# Design review of a minibinder against a mycobacterial glyoxalase-family protein

This site asks a binder to cover an uneven, largely nonpolar surface, where prolines, a methionine and a phenylalanine lie among polar backbone groups and an arginine. The target is a glyoxalase/bleomycin resistance protein/dioxygenase superfamily protein from Mycobacteriales, and the binder is a helical miniprotein of 78 residues.

Target sequence: MKAEDLFHMGIVSDDPSATREQLTALLGYEWGPAIGGPTAVTLPSGEVTLEFGCSYSVSVPRLEVVAAIPGTLWEPVAGSGIHHLGYWSDDIGADTAELVRGGYVVEATRSAGGLPFFAFLRGDNGIRMELVTRAAEPMMQPCWAAQS

Starting binder sequence: GFDLEKEMEEVEEEVKEAMKKGDLGKALEILAKAFKKWKKYFGISFEIIDFFFELIVKYIKDDPGFAEFLEKLAEELR

Predicted complex (target, then binder):
Amino acid sequence: MKAEDLFHMGIVSDDPSATREQLTALLGYEWGPAIGGPTAVTLPSGEVTLEFGCSYSVSVPRLEVVAAIPGTLWEPVAGSGIHHLGYWSDDIGADTAELVRGGYVVEATRSAGGLPFFAFLRGDNGIRMELVTRAAEPMMQPCWAAQS
Amino acid sequence: GFDLEKEMEEVEEEVKEAMKKGDLGKALEILAKAFKKWKKYFGISFEIIDFFFELIVKYIKDDPGFAEFLEKLAEELR
């Protein structure tokens, strides 16, 4: 995993449409389609199905705005407002292990078909990283395509 | 009506058959066509993304042409 693999910065918002509207008005961000649905994730407390809702910017450097899910790690962040840094990973297992050796703690994982899809990790310095499998990148392209 | 589970089963079988022959071009055609069709009916969801991810990893990721396949699929889906 390398610095160049950073592909988005995540923002979690209690009012995603207001957040997107503000970023558009102030900075000219354009937004891809709303993406969401029930998703099974593994938390420290066990497996749970959560209703995700998010949008990626068409504009780069790319932002993701995620609807808050109270009681989970997906809550708004005070201060900077940046919830996580999202990196492509060619081997989530190996990259997770390396981050854990570096003092990061796994906050959530998600698998599809028994294969790792994403992992969220947080360091004691407060940095939260999301690792996303690069094998999913083709299907994610429409997530940041301009809406017609 | 439209039955996504049945469509998914058919697409998986078609991809599996294409990859038995080593036909990455056919696998690309099958996946791109299905994704565009299902996006029209359902929008983009993690269920659909997961399905394609699973097929790619099960049948395609070990092929020598995998990196080029990913690039072509990304281009098709832009």
């Amino acid at each position: 995993m390398k610095a160049e693999d950073l592909f988005h910065m995540g923002i979690v918002s209690d009012d995603p449409s207001a957040t997107r509207e503000q970023l558009t008005a102030l900075l000219g961000y354009e937004w891809g389609p709303a993406i969401g649905g029930p998703t099974a994730v593994t938390l420290p407390s066990g497996e749970v199905t959560l209703e995700f809702g998010c949008s990626y910017s068409v504009s780069v450097p790319r932002l993701e705005v995620v609807a808050a899910i109270p009681g989970t790690l997906w809550e708004p962040v005070a201060g900077s407002g940046i919830h996580h840094l999202g990196y492509w990973s060619d081997d989530i297992g190996a990259d997770t292990a390396e981050l854990v050796r570096g003092g990061y703690v796994v906050e959530a994982t998600r698998s599809a078909g028994g294969l790792p899809f994403f992992a969220f990790l947080r360091g004691d310095n407060g940095i939260r990283m999301e690792l996303v499998t690069r094998a999913a990148e083709p299907m994610m392209q429409p997530c940041w395509a301009a809406q017609s | 009506g439209f039955d996504l589970e049945k469509e998914m089963e058919e697409v998986e079988e078609e991809v599996k058959e294409a990859m038995k022959k080593g036909d990455l071009g056919k696998a690309l055609e099958i996946l791109a066509k299905a994704f565009k069709k299902w996006k029209k009916y359902f929008g983009i969801s993690f269920e659909i993304i997961d399905f394609f991810f699973e097929l790619i990893v099960k049948y395609i990721k070990d092929d020598p042409g995998f990196a080029e396949f990913l690039e072509k699929l990304a281009e098709e889906l832009r």

At the start, binder helix 3 lies against target strands carrying Arg110, Ala112, Leu115 and Phe117, while helices 2 and 4 meet a helical stretch of the target carrying Pro138, Met139 and Pro142. All structures and changes in binding described here come from computation, not experiment. Each design is made from the best design so far and compared with it.

Design 1. E54W replaces a glutamate in binder helix 3 that rests against target Ala112 and Gly113 and hydrogen-bonds to the Gly113 backbone. Predicted affinity decreases, and the starting design stays. Tryptophan keeps only the contact with Gly113, without the hydrogen bond, and binder Arg78 also loses its hydrogen bond to target Gln141. The indole may be too bulky to settle against this turn of the target.

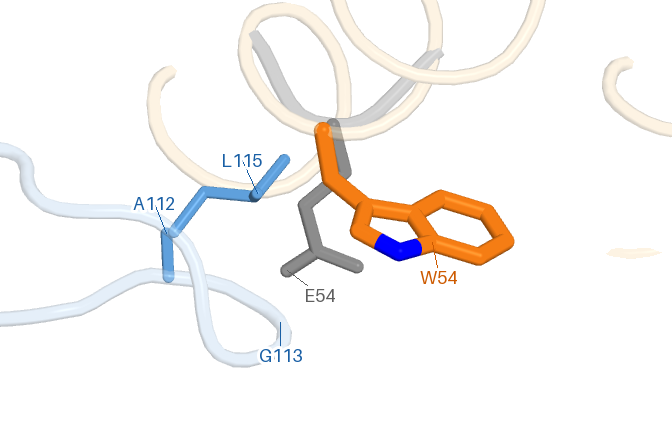
E54W is shown with the old side chain in gray, the new one in orange, and target Ala112, Gly113 and Leu115 in blue. Here and below, any dashes link polar atoms that lie close in one sampled model; the text follows the consensus of the predictions, so the two can differ.

Design 2. I60V removes one carbon from a helix 3 isoleucine that has no lasting contact with the target. The design outperforms the start by a wide margin in silico, so Val60 is carried forward. Valine does not reach the target either, but helix 4 makes new contacts: binder Leu70 with target Ala135, Ala74 with Gln141, and Leu77 with Pro138. Others disappear, including that of Leu77 with target Pro142. A smaller side chain may let the binder's helices settle differently against the site.

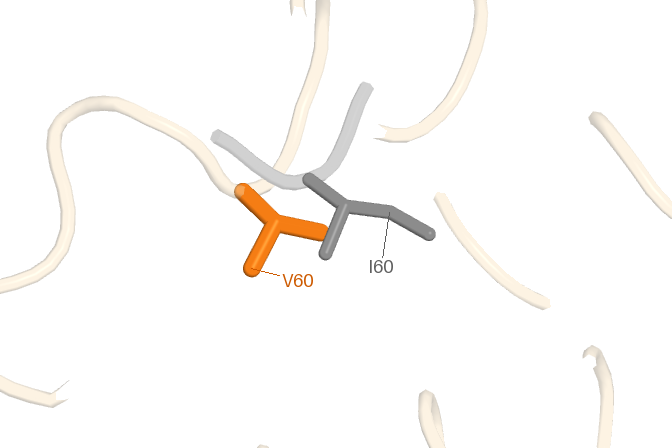
I60V is shown with no target residue near enough to draw.

Design 3. K61Y puts an aromatic ring in place of a binder loop lysine that only grazes target Asp90. Predicted affinity decreases sharply, and Lys61 is kept. Tyrosine makes no stable target contact, and the rest of the interface looks the same. A loose attraction to Asp90 may be lost, but the contacts do not explain so large an effect.

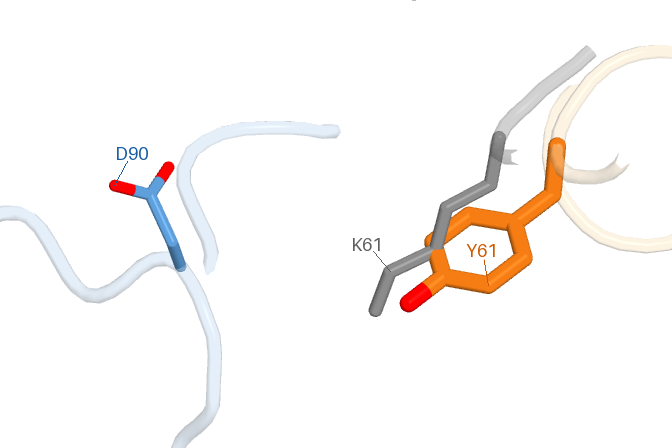
K61Y is shown near target Asp90.

Design 4. K20E reverses the charge of a helix 1 lysine that sits off the interface. Predicted affinity is essentially unchanged, and the mutation is not adopted. Glutamate also stays clear of the target, which probably explains why either charge serves.

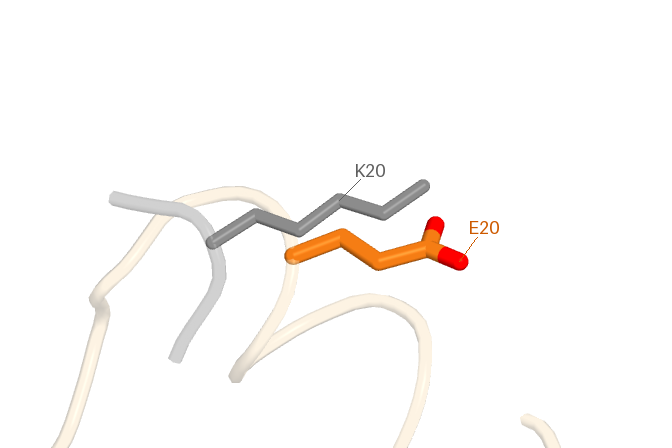
K20E is shown with no target residue within drawing range.

Design 5. L77V shortens the helix 4 leucine that lies against target Pro138. A large decrease in predicted affinity follows, so leucine stays. Valine touches target Pro142 instead. Binder Ile49 and Ile56 lose target Met139, although Leu73 gains it, and binder Ile44 loses target Cys143. Valine's shorter reach and weaker preference for helices may disturb packing beyond its own position.

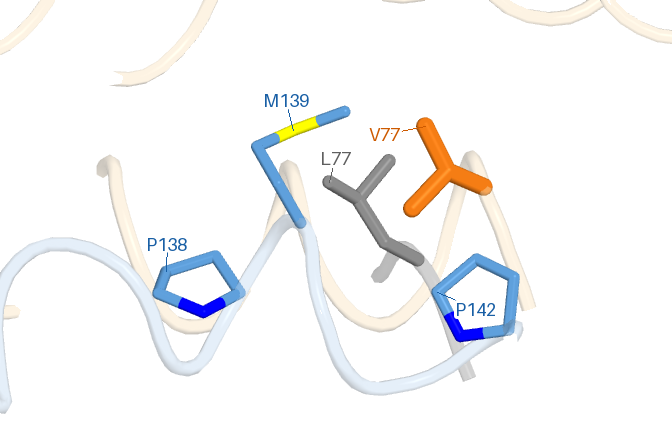
L77V is shown with target Pro138, Met139 and Pro142.

Design 6. I44L and V57I change a binder loop isoleucine that touches target Pro142 and Cys143, and a helix 3 valine that touches target Leu115. The pair underperforms badly in silico and is dropped. Both new side chains keep those partners, and Leu44 adds target Ile35, yet helix 4 loses the contacts it gains in design 2. That shift may be the cost, though it cannot be assigned to either mutation alone.

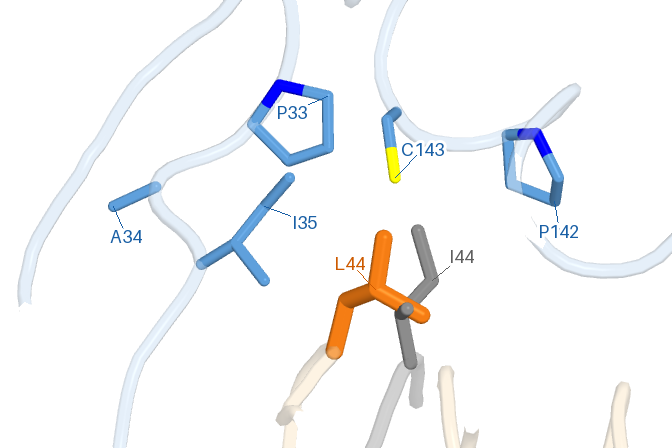
I44L is shown with target Pro33, Ala34, Ile35, Pro142 and Cys143.

Design 7. E54W is tried with Val60 now present, again replacing a glutamate that contacts target Ala112 and hydrogen-bonds to the Gly113 backbone. Predicted affinity decreases steeply, and Glu54 remains. As before, tryptophan touches only Gly113 and forms no hydrogen bond to it. Binder Leu77 regains target Pro142 without rescuing the design. Two backgrounds now suggest that this large ring fits poorly here.

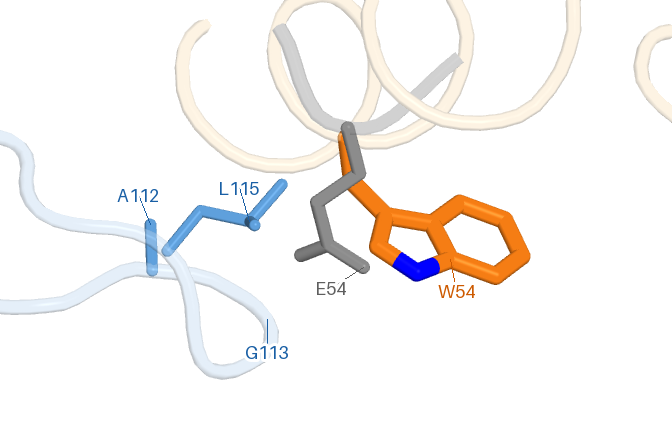
E54W is shown beside target Ala112, Gly113 and Leu115.

Design 8. F35Y adds a hydroxyl to the helix 2 phenylalanine that covers target Met139 and Pro142. Predicted affinity increases, making this the best design so far. Tyr35 keeps both contacts and adds a hydrogen bond to the Met139 backbone, the likely source of the gain. Binder Leu73 takes over from Ile56 against Met139. Binder Glu54 loses its hydrogen bond to target Gly113, which suggests that this bond is dispensable.

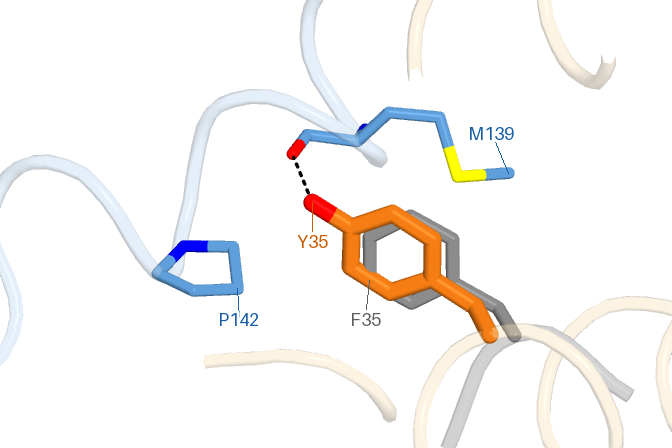
F35Y is shown with target Met139 and Pro142.

Design 9. L77M exchanges the helix 4 leucine, now touching target Pro138 and Met139, for an unbranched, more flexible side chain. In silico the design underperforms by a wide margin and is set aside. The complex cannot be modelled reliably, so the new contacts are unknown. Together with the valine result, this suggests that position 77 depends on leucine's shape as well as its hydrophobicity.

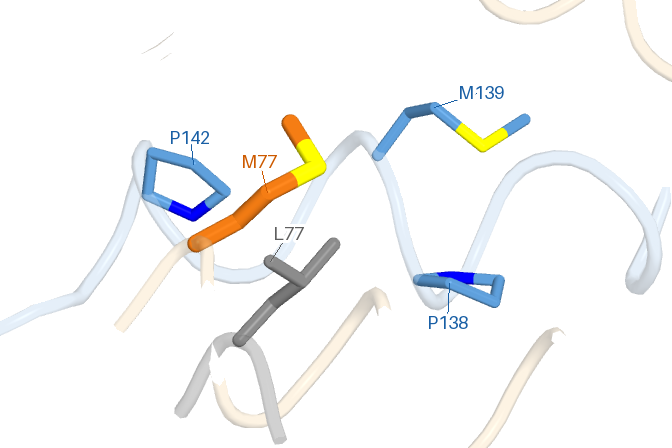
L77M is shown with target Pro138, Met139 and Pro142.

Design 10. D50N neutralizes the helix 3 aspartate that forms a salt bridge with target Arg110 and touches Ala112. Predicted affinity decreases greatly, so Asp50 is retained. Asparagine still touches Ala112, but the salt bridge is gone, as are the contacts of binder Ala74 with target Gln141 and Leu77 with Pro138. Because the two side chains are nearly the same size, the missing charge is the likeliest cause.

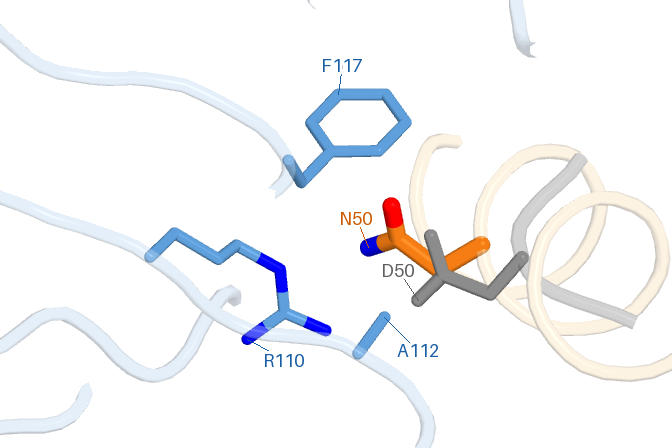
D50N is shown with target Arg110, Ala112 and Phe117.

Design 11. K61E and R78F replace two positive binder residues: the loop lysine, now without a steady target partner, and the terminal arginine, which brushes target Gln141. The combination underperforms in silico, and neither mutation is kept. Glu61 makes no lasting contact, while Phe78 lies against target Gln141 and Trp144. The more negative charge might outweigh the added packing, but the effects of the two mutations cannot be separated.

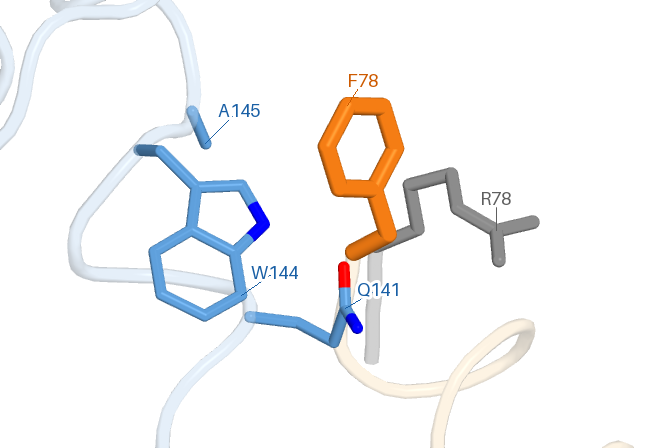
R78F is shown with target Gln141, Trp144 and Ala145.

Design 12. L73A and R78M trim a helix 4 leucine that contacts target Pro138 and Met139 and replace the arginine at the edge of target Gln141. Predicted affinity decreases sharply, and both are discarded. No dependable binding arrangement emerges. Alanine could leave a gap over Pro138 and Met139, although Met78 may also contribute.

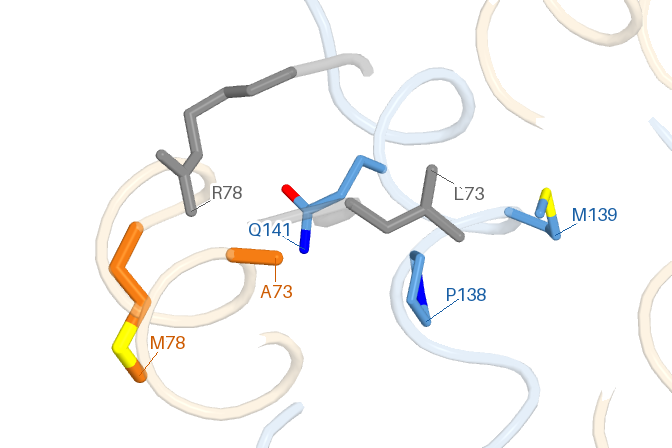
L73A and R78M are laid onto the earlier design's pose, with target Pro138, Met139 and Gln141.

Design 13. L77Y introduces an aromatic ring where the binder's leucine meets target Pro138 and Met139. This design heavily underperforms the best design so far in silico, and Leu77 stays. Its placement on the target is too uncertain to read contacts from. A long, rigid ring plausibly fits this spot less well than leucine does.

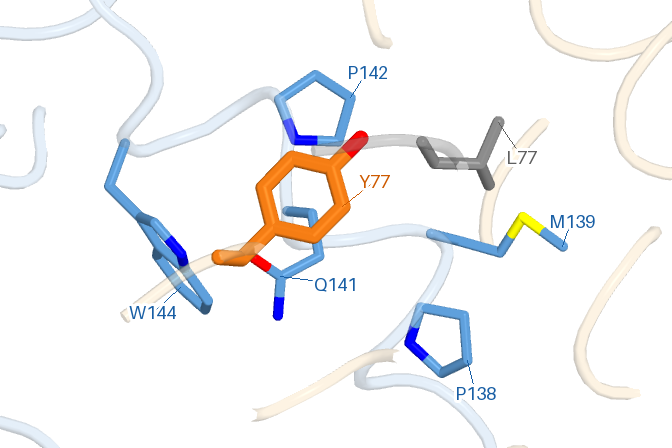
L77Y is laid onto the earlier design's pose, with target Pro138, Met139, Gln141, Pro142 and Trp144.

Design 14. L73I moves the branch point of the helix 4 side chain that rests on target Pro138 and Met139. The result is a large decrease in predicted affinity, so Leu73 is kept. Isoleucine holds Met139 but loses Pro138. Binder Tyr35 and Ile49 also lose their packing against Met139, and Lys39 leaves target Pro142. Despite some new contacts elsewhere, branching next to the backbone seems to upset the fit around the target's helical stretch.

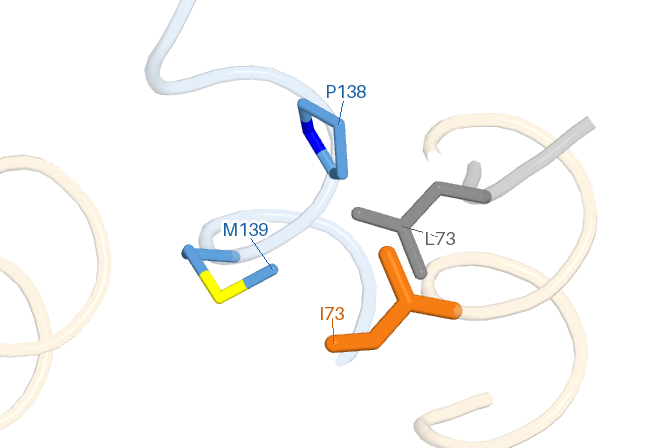
L73I is shown with target Pro138 and Met139.

Design 15. F53Y adds a hydroxyl to the central helix 3 phenylalanine, which is surrounded by target Ala112, Leu115, Phe117, Thr133, Ala135 and Ala136. The design outperforms its parent in silico, and Tyr53 is carried forward. The ring keeps all those neighbors except Ala136, and it now touches target Pro116 and hydrogen-bonds to its backbone. As at binder position 35, the benefit probably comes from satisfying a backbone polar group while preserving most of the nonpolar packing.

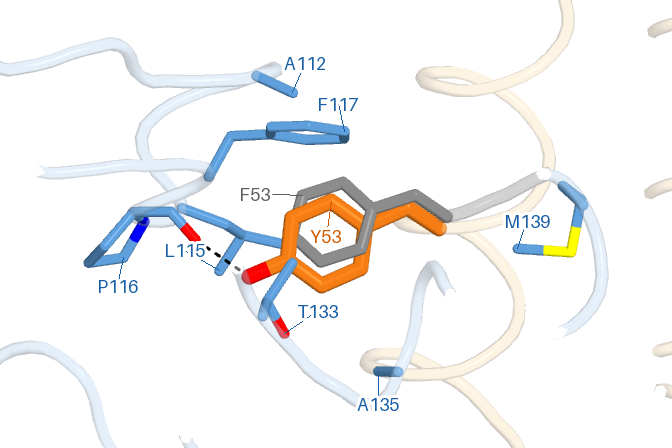
F53Y is shown with target Ala112, Leu115, Pro116, Phe117, Thr133, Ala135 and Met139.

Design 16. E54V and F66Y alter the helix 3 glutamate, now against target Ala112 and Leu115, and a helix 4 phenylalanine that just reaches target Ala135. Predicted affinity increases, and both mutations are adopted. Val54 only skims target Ala112, Gly113 and Leu115, while Tyr66 remains at the margin of Ala135. The contacts do not explain the gain, and neither mutation can be credited separately.

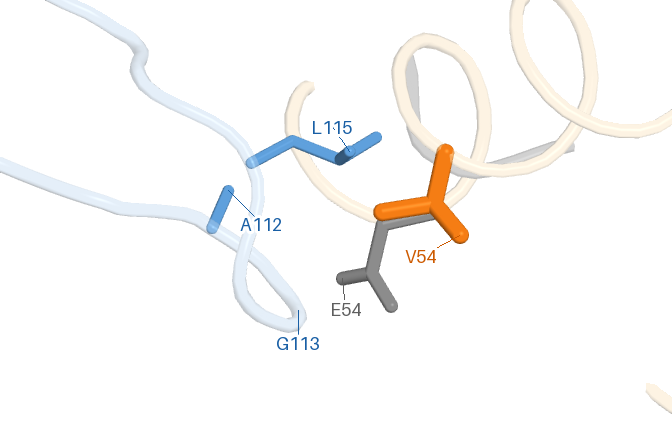
E54V is shown with target Ala112, Gly113 and Leu115.

Design 17. L77Y is tried in the updated binder, where the leucine touches only target Pro138. Predicted affinity decreases, and leucine is retained. The penalty is smaller than in design 13, and this time tyrosine can be placed, against target Pro138 and Met139. Binder Val54 gains target Ala112, and Arg78 gains Gln141. These added contacts do not account for the decrease, though a preference for leucine's shape fits every substitution at this position.

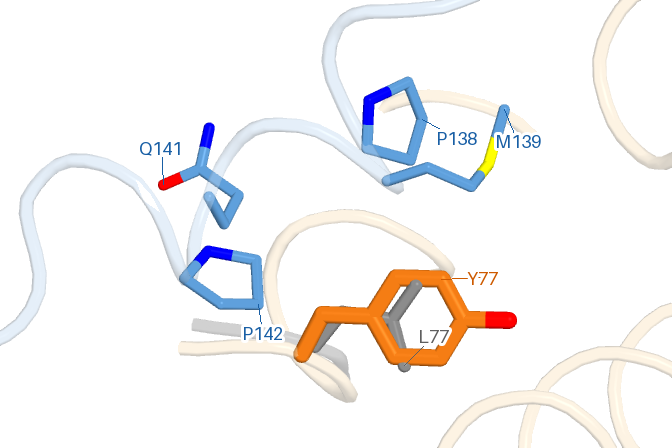
L77Y is shown with target Pro138, Met139, Gln141 and Pro142.

The best design overall is design 16, which carries F35Y, F53Y, E54V, I60V and F66Y. It far outperforms the starting design in silico, and its interface is modelled with confidence.

Final binder sequence: GFDLEKEMEEVEEEVKEAMKKGDLGKALEILAKAYKKWKKYFGISFEIIDFFYVLIVKYVKDDPGYAEFLEKLAEELR

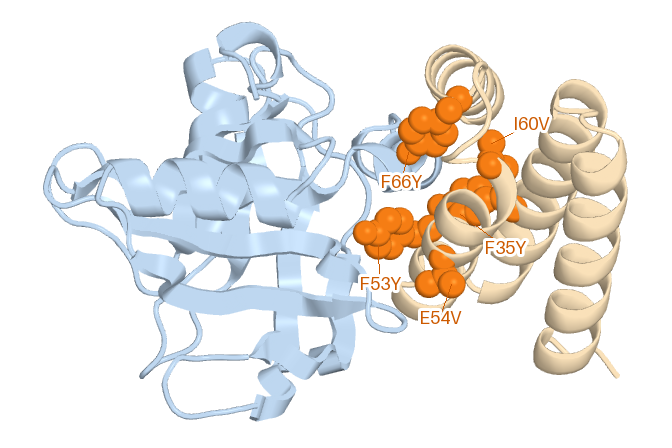
The final complex is shown with the target in pale blue, the binder in pale orange, and side chains that differ from the start as orange spheres.

The predictions favor a closely fitted hydrophobic face with a few well-placed polar groups. Tyrosines at binder positions 35 and 53 cover nonpolar surface while hydrogen-bonding to the target backbone at Met139 and Pro116, respectively. A negative charge at position 50, supplied by aspartate, pairs with target Arg110. Leucine is preferred at positions 73 and 77, which join binder Leu70 and Ala74 around target Pro138. Binder Ile49, Phe52 and Ile56 pack around target Met139, though no design tests alternatives there. Outside the main contacts, the predictions favor valine at binder position 60 and the pairing of Val54 with Tyr66.

They disfavor neutralizing binder Asp50, reshaping Leu73 or Leu77, and placing tryptophan at position 54 or tyrosine at 61. They also disfavor the pairs I44L with V57I and K61E with R78F. Added contacts alone are a poor guide to predicted affinity here: the clearest pattern is to keep a ring that already fits and give it a hydroxyl where the target backbone is within reach.